Our target is an iron-only hydrogenase system regulator from an unclassified Anaerotignum, or possibly one domain of it: MSQAAIISVILKNPQESQSAFNAIVSEYHSTIQGRMGIPYKKGTIALISLIIVAQIDTINEFVGKVRNIENVVVNANIAEDNIN

Our starting binder is a nanobody: EVQLLESGGGLVQPGGSLRLSCAASGRASLILLMGWFRQAPGKGREFVATINMDSGSTYYGDSVKGRFTISRDNSKNTAYLQMNSLRAEDTAVYYCAATFVNLRRVSNPELYPYWGQGTQVTVSS

Backbone model:
Amino acid sequence: MSQAAIISVILKNPQESQSAFNAIVSEYHSTIQGRMGIPYKKGTIALISLIIVAQIDTINEFVGKVRNIENVVVNANIAEDNIN
Amino acid sequence: EVQLLESGGGLVQPGGSLRLSCAASGRASLILLMGWFRQAPGKGREFVATINMDSGSTYYGDSVKGRFTISRDNSKNTAYLQMNSLRAEDTAVYYCAATFVNLRRVSNPELYPYWGQGTQVTVSS
């Protein structure tokens, strides 16, 4: 059963981590329903939001891979069908 | 990846206590929620307890509230389940489960991708 996830990503050093992050996003591109990103503090940090729809195993694989990148912070929330 | 290993199960008399442990290895530091489900013969998996490894927030199934306590030791990537005042209906295989993602419905086993092999708890006189 597919789940929707709202994922926040902070690249604390985009110059070094952007390429690895982009490679993972490309690997999971079919699951990504939306992506937004902005530079922060004159581009020394990147703030990224993703909407992913996939099986829970796939969402955890993506989160694990991104979190394994040095100087990256990831938070993922499952958008369950009931708010409360 | 993540591996979960339960221990501490066994045979105990009604009213007794047991302490289960679940040690996580591999990418264990990435675990956000870690908890326990149980399955009695001929029944589905029942939610027992979950702990948020970051905040320490705890969640319990109705049938165990007040009798069971879940805790964590982040230095060992381990969750513990202290089971007191055990009853015959607590007899089950207890499974450790984990996820990297935040959940509102922590009691839904389908949202946990990582599972241990299970440990038997038998409460019998």
């Amino acid at each position: 059963m597919s789940q929707a996830a709202i994922i926040s990503v902070i690249l604390k050093n985009p110059q070094e981590s952007q390429s690895a992050f982009n490679a993972i996003v490309s690997e999971y591109h079919s699951t990504i329903q939306g992506r937004m990103g902005i530079p922060y503090k004159k581009g020394t940090i990147a703030l990224i939001s993703l909407i992913i729809v996939a099986q829970i195993d796939t969402i955890n694989e993506f989160v694990g891979k991104v979190r394994n990148i040095e100087n990256v912070v990831v938070n993922a929330n499952i958008a369950e069908d009931n708010i409360n | 990846e993540v591996q979960l290993l339960e221990s501490g199960g066994g045979l105990v008399q009604p009213g007794g206590s047991l302490r289960l442990s679940c040690a996580a290895s591999g990418r264990a530091s990435l675990i956000l929620l870690m908890g326990w489900f149980r399955q009695a013969p001929g029944k589905g998996r029942e939610f027992v307890a979950t702990i948020n490894m970051d905040s320490g927030s705890t969640y319990y199934g109705d049938s165990v509230k007040g009798r069971f306590t879940i805790s964590r030791d982040n230095s060992k990537n381990t969750a513990y389940l202290q089971m007191n005042s055990l009853r015959a209906e607590d007899t089950a295989v207890y499974y450790c489960a984990a996820t990297f993602v935040n959940l509102r419905r922590v009691s839904n086993p389908e949202l946990y991708p990582y599972w241990g092999q299970g440990t038997q708890v038998t409460v019998s006189s």

We number residues sequentially along each chain, without an antibody scheme. The site is a target helix bearing Asn60, Gly64 and Arg67, beside a strand running from Asn75 to Ile78 and on to Glu80. The nanobody's CDR3 pairs with that strand, while CDR1 meets the helix. Nothing here has been assayed: structures and binding effects all come from a model.

## Positions 27, 100 and 102

We begin with glycine in place of Arg27, arginine in place of Phe100 and phenylalanine in place of Asn102. Arg27 grazes target Asn68, Phe100 rests on target Asn60 and Gly64, and Asn102 hydrogen-bonds to the strand. This variant is predicted to diminish binding sharply, and no reliable pose emerges. Losing Asn102's polar side chain may contribute.

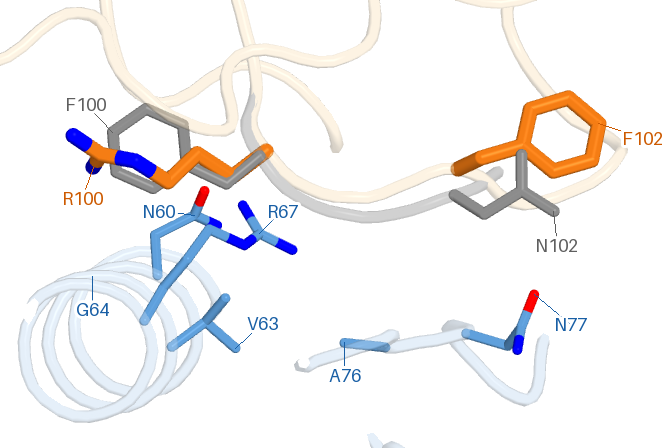
Arginine at 100 and phenylalanine at 102, overlaid on the earlier pose near target Asn60, Arg67 and Asn77, with old side chains gray, new ones orange and target residues blue. Only one of the repeated predictions is pictured each time, with dashes for its possible hydrogen bonds; the discussion ignores those that don't recur across predictions.

## Position 100

Now take leucine in place of Phe100, the ring against target Asn60 and Gly64. The modelled interaction gets much stronger, making this the current lead. Leucine keeps Asn60, leaves Gly64 and adds a backbone hydrogen bond to target Arg67. A smaller side chain probably fits this helix face more comfortably.

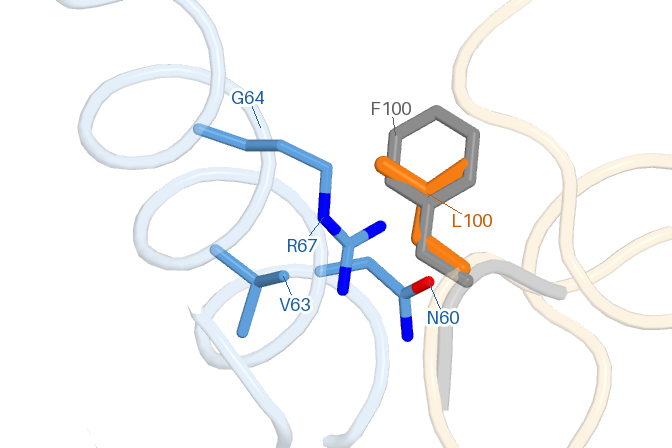
Leucine in place of Phe100, beside target Asn60, Gly64 and Arg67.

## Position 99

Next comes serine in place of Thr99, which hydrogen-bonds to target Asn60. The edit is predicted to diminish binding. Serine only brushes Asn60, although binder Val101 gains contact with the helix. Threonine's methyl group may hold the hydroxyl in position.

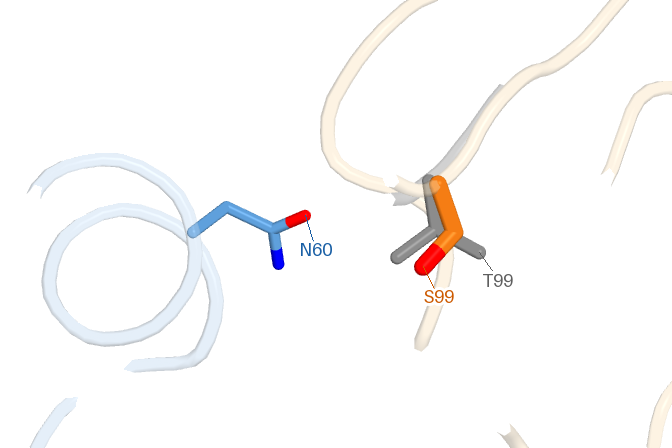
Serine in place of Thr99, beside target Asn60.

## Positions 101, 105 and 111

Here we have isoleucine in place of Val101, methionine in place of Arg105 and aspartate in place of Leu111. Val101 touches target Ala76 and Ile78, Arg105 target Glu80, and Leu111 target Gln3 and Glu80. The modelled interaction gets far weaker, with no trustworthy pose. Removing a positive charge and adding a negative one near Glu80 could be responsible, as could crowding at 101.

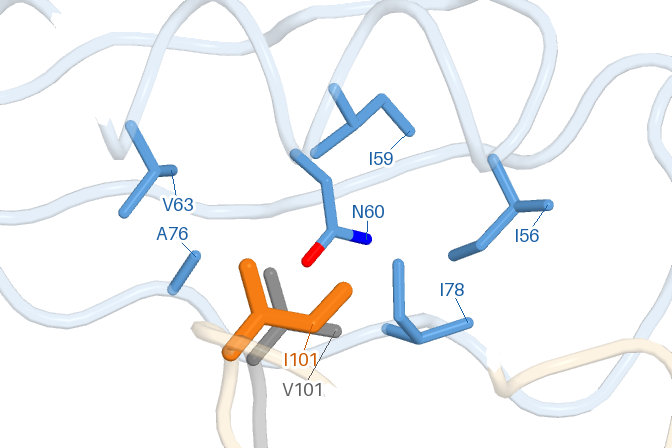
Isoleucine in place of Val101, among target Ile59, Val63, Ala76 and Ile78.

## Positions 29, 100 and 103

Consider phenylalanine in place of both Ser29 and Leu100, with isoleucine in place of Leu103. Ser29 has no steady partner, Leu100 contacts target Asn60 and Arg67, and Leu103 lies on target Ile78. Together they are predicted to diminish binding greatly. Phe29 skims target Asn68, Ile103 keeps Ile78, and Phe100 returns to target Gly64. Undoing the earlier leucine edit is the likeliest cause.

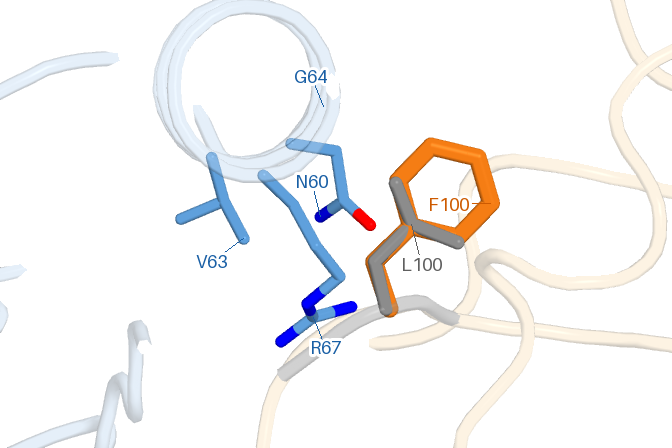
Phenylalanine in place of Leu100, near target Asn60, Gly64 and Arg67.

## Positions 100, 101 and 114

This variant has glutamate in place of Leu100, phenylalanine in place of Val101 and methionine in place of Tyr114. Leu100 and Tyr114 lean on target Asn60, and Val101 on the strand. The modelled interaction becomes much weaker, and the pose is uncertain. A partly buried charge or an oversized ring could be to blame.

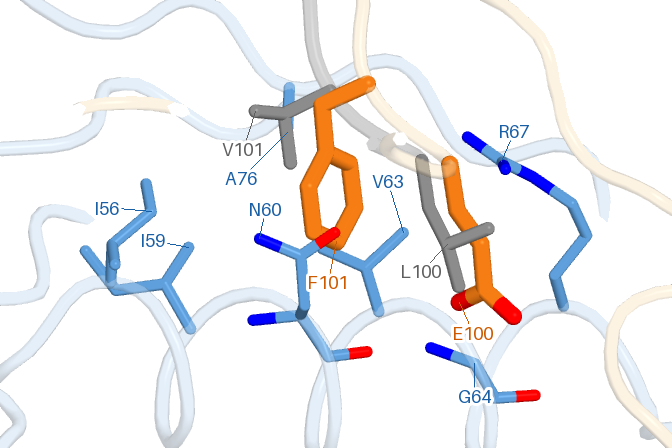
Glutamate at 100 and phenylalanine at 101, overlaid on the earlier pose near target Asn60, Val63 and Ala76.

## Positions 30, 103 and 114

Now try phenylalanine in place of both Leu30 and Tyr114, and alanine in place of Leu103. Leu30 touches target Gly64 and Arg67, Leu103 target Ile78, and Tyr114 target Asn60. The combination is predicted to diminish binding. Phe114 keeps its contact and Phe30 reaches target Asn68, but Ala103 trades Ile78 for Glu80. Binder residues 30 and 100 lose their backbone bonds to Arg67, and Asn102 releases target Asn77, suggesting that both loops sit less snugly.

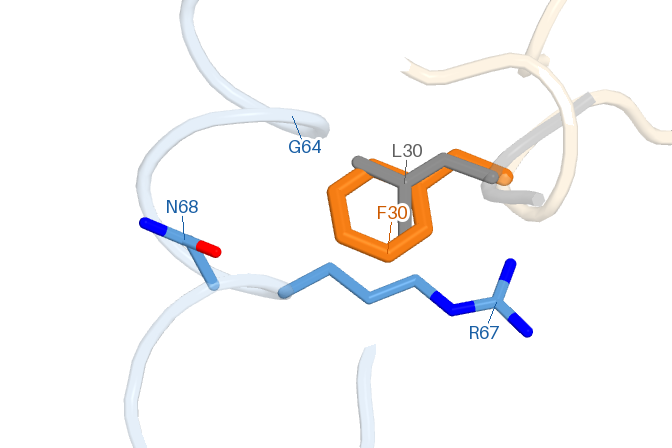
Phenylalanine in place of Leu30, beside target Gly64, Arg67 and Asn68.

## Positions 102, 104 and 111

Here are leucine in place of Asn102, methionine in place of Arg104 and tryptophan in place of Leu111. Asn102 bonds to the strand, Arg104's backbone to target Glu80, and Leu111 rests on target Gln3 and Glu80. The modelled interaction gets far weaker, leaving no dependable pose. Leucine cannot make asparagine's side-chain hydrogen bonds, and tryptophan may be too large, but we cannot separate these effects.

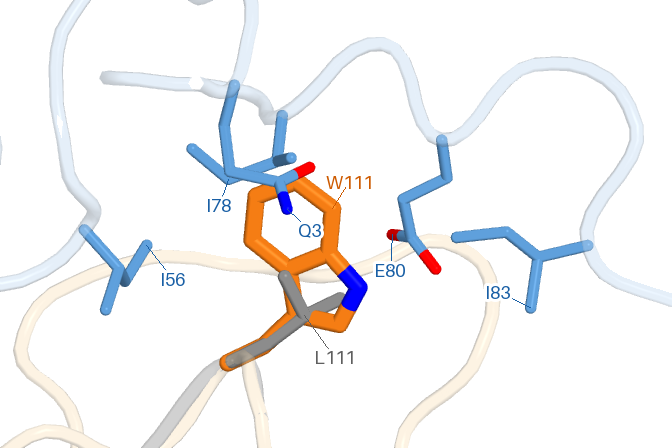
Tryptophan in place of Leu111, overlaid on the earlier pose near target Gln3, Ile78 and Glu80.

## Positions 27, 101 and 114

We turn to valine in place of Arg27, tyrosine in place of Val101 and phenylalanine in place of Tyr114. Arg27 brushes the helix, Val101 sits on target Ala76 and Ile78, and Tyr114 on target Asn60. These edits are predicted to diminish binding severely, again without a credible pose. Every enlargement at 101 has accompanied this result, hinting at a tight space, though none is tested alone.

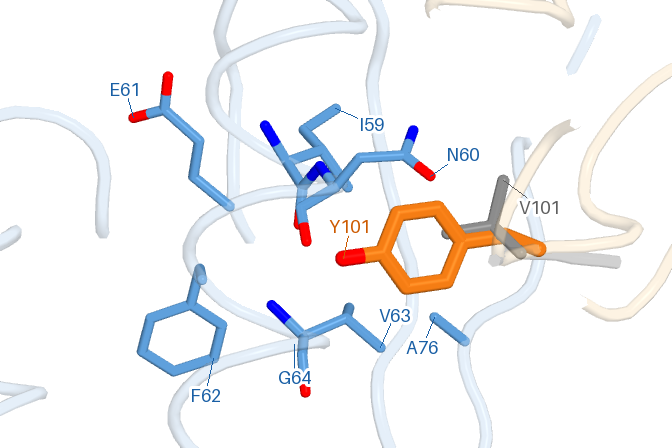
Tyrosine in place of Val101, overlaid on the earlier pose near target Ile59, Val63 and Ala76.

## Positions 30, 103 and 105

Next are isoleucine in place of both Leu30 and Leu103, and lysine in place of Arg105. The old residues touch target Gly64 and Arg67, Ile78, and Glu80, respectively. The modelled interaction gets stronger, and all three edits enter the current lead. Each keeps its predecessor's partners and chemical character, so the contacts do not explain the gain.

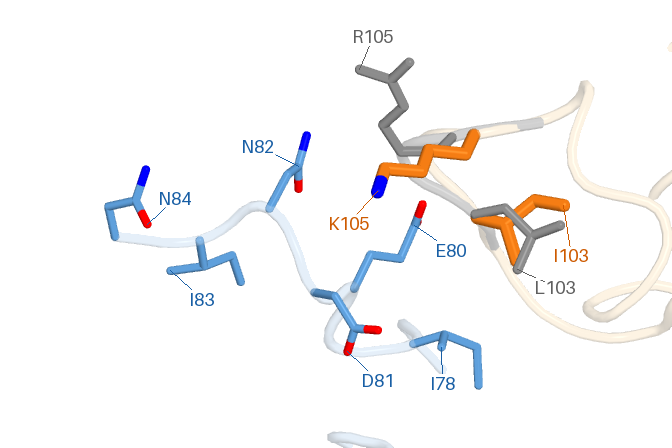
Lysine at 105 and isoleucine at 103, near target Ile78, Glu80 and Asp81.

## Position 100 again

Take tyrosine in place of Leu100, which packs against target Asn60 and bonds to it through the backbone. This edit is predicted to diminish binding substantially. Tyrosine adds contact with target Gly64 and a backbone bond to Arg67, while binder Asn102 loses a bond to target Ala76. The ring may nudge CDR3 out of its best fit, despite the added contacts.

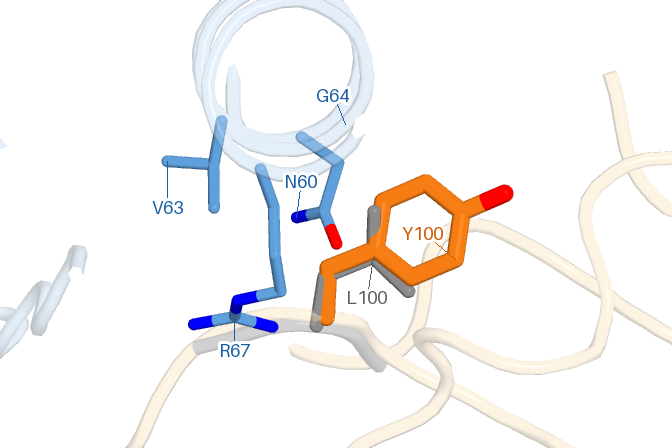
Tyrosine in place of Leu100, beside target Asn60, Gly64 and Arg67.

## Positions 100 and 114

Now pair tyrosine in place of Leu100 with methionine in place of Tyr114; both old residues touch target Asn60. The modelled interaction is much weaker than the current lead's. Tyr100 behaves as before, and Met114 scarcely reaches Asn60. The ring at 100 is probably enough to explain this.

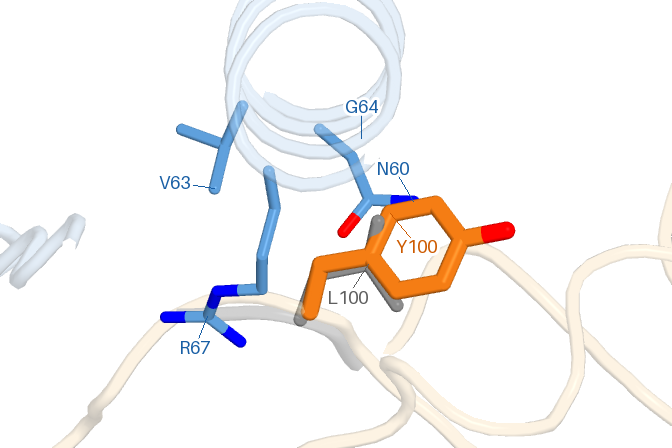
Tyrosine in place of Leu100, with target Asn60, Val63, Gly64 and Arg67.

## Position 99 again

What about tyrosine in place of Thr99, the hydrogen-bond partner of target Asn60? It is predicted to diminish binding drastically, and no convincing pose remains. Both substitutes tried here have a hydroxyl, so its placement probably matters, and tyrosine likely crowds the site.

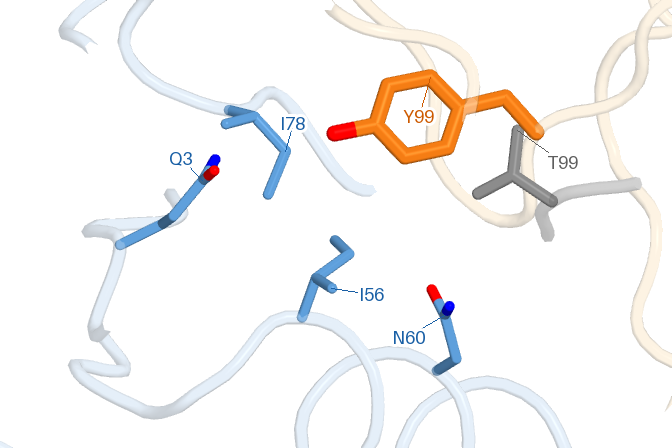
Tyrosine in place of Thr99, near target Ile56, Asn60 and Ile78.

## Position 111

Here is asparagine in place of Leu111, which lies against target Gln3 and Glu80. The modelled interaction gets weaker. Asparagine only skims those residues and target Ile56. Leucine's nonpolar branches probably cover this patch better than an amide can.

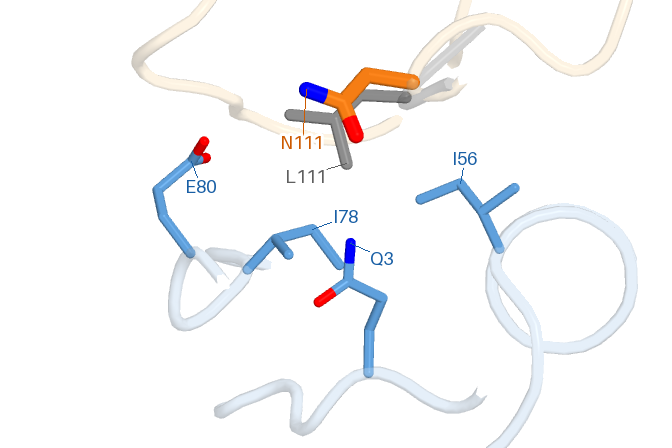
Asparagine in place of Leu111, near target Gln3, Ile56 and Glu80.

## Positions 32, 100 and 105

This variant combines isoleucine in place of Leu32, tyrosine in place of Leu100 and arginine in place of Lys105. Leu32 has no regular partner, Leu100 touches target Asn60, and Lys105 target Glu80. It is predicted to diminish binding heavily. Ile32 grazes target Arg67, Arg105 keeps Glu80, and Tyr100 again presses on target Gly64. Given its effect alone, tyrosine is the main suspect.

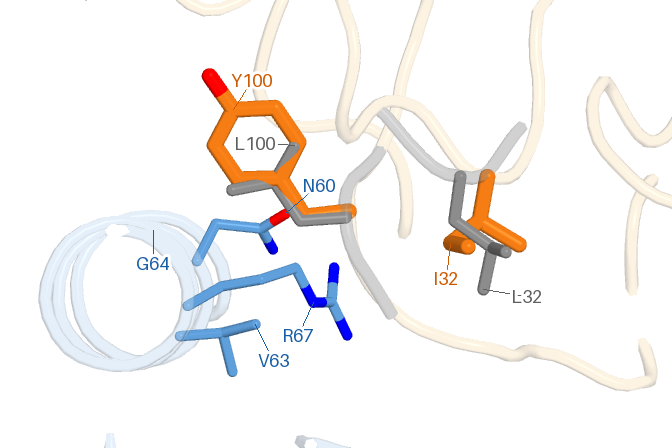
Tyrosine at 100 and isoleucine at 32, near target Asn60, Gly64 and Arg67.

## Positions 30 and 32

Consider serine in place of Ile30, which touches target Gly64 and Arg67, with isoleucine in place of Leu32, which has no lasting contact. The pair is predicted to boost binding and becomes the current lead. Ser30 retains the backbone bond to Arg67 but vacates Gly64, Ile32 brushes Arg67, and binder Arg27 settles onto target Gly64 and Lys65. CDR1 may be repacking, though neither edit can take sole credit.

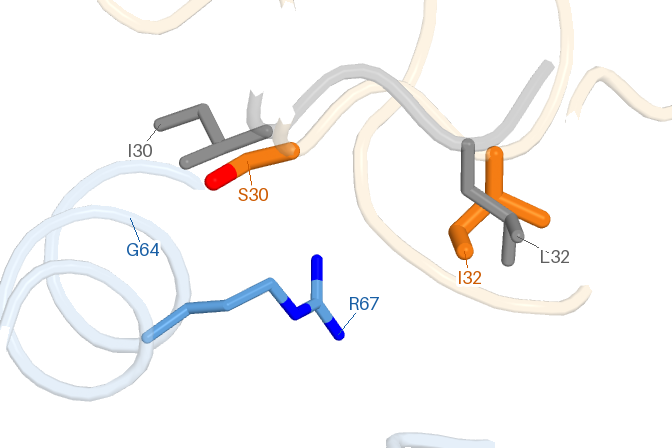
Serine at 30 and isoleucine at 32, beside target Gly64 and Arg67.

## What the target wants

That variant is the best overall, with a confidently modelled interface and far stronger predicted binding than the start. It carries Ser30, Ile32, Leu100, Ile103 and Lys105: EVQLLESGGGLVQPGGSLRLSCAASGRASSIILMGWFRQAPGKGREFVATINMDSGSTYYGDSVKGRFTISRDNSKNTAYLQMNSLRAEDTAVYYCAATLVNIRKVSNPELYPYWGQGTQVTVSS

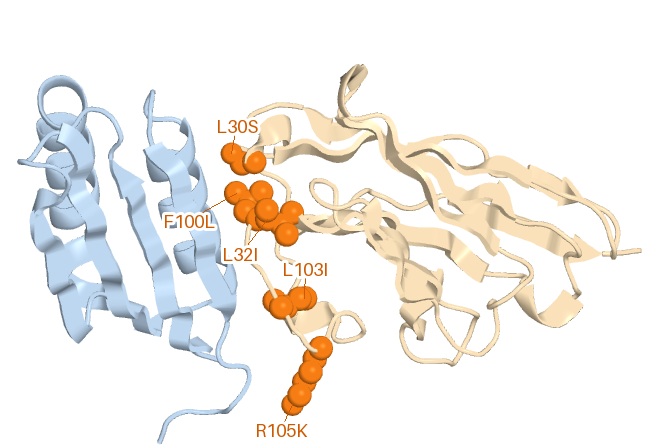
The final complex, with the target pale blue, the binder pale orange and side chains that differ from the start as orange spheres.

Along the helix, the predictions favor threonine at binder position 99 to hydrogen-bond with target Asn60, and leucine at 100, the clearest single gain. Tyr114 also rests on Asn60, and position 30 keeps a backbone bond to target Arg67, for which serine is large enough.

Along the strand, they favor keeping compact Val101, hydrogen-bonding Asn102 and a branched nonpolar residue at 103 against target Ile78. Near target Glu80, the best design retains positive residues at 104 and 105, with leucine at 111. Apart from that leucine, these preferences rest on combined edits and are less certain.

The predictions argue against aromatic rings at 99 or 100 and asparagine at 111. More tentatively, avoid extra bulk at 101, nonpolar replacements for Asn102 and negative charge at 100 or 111.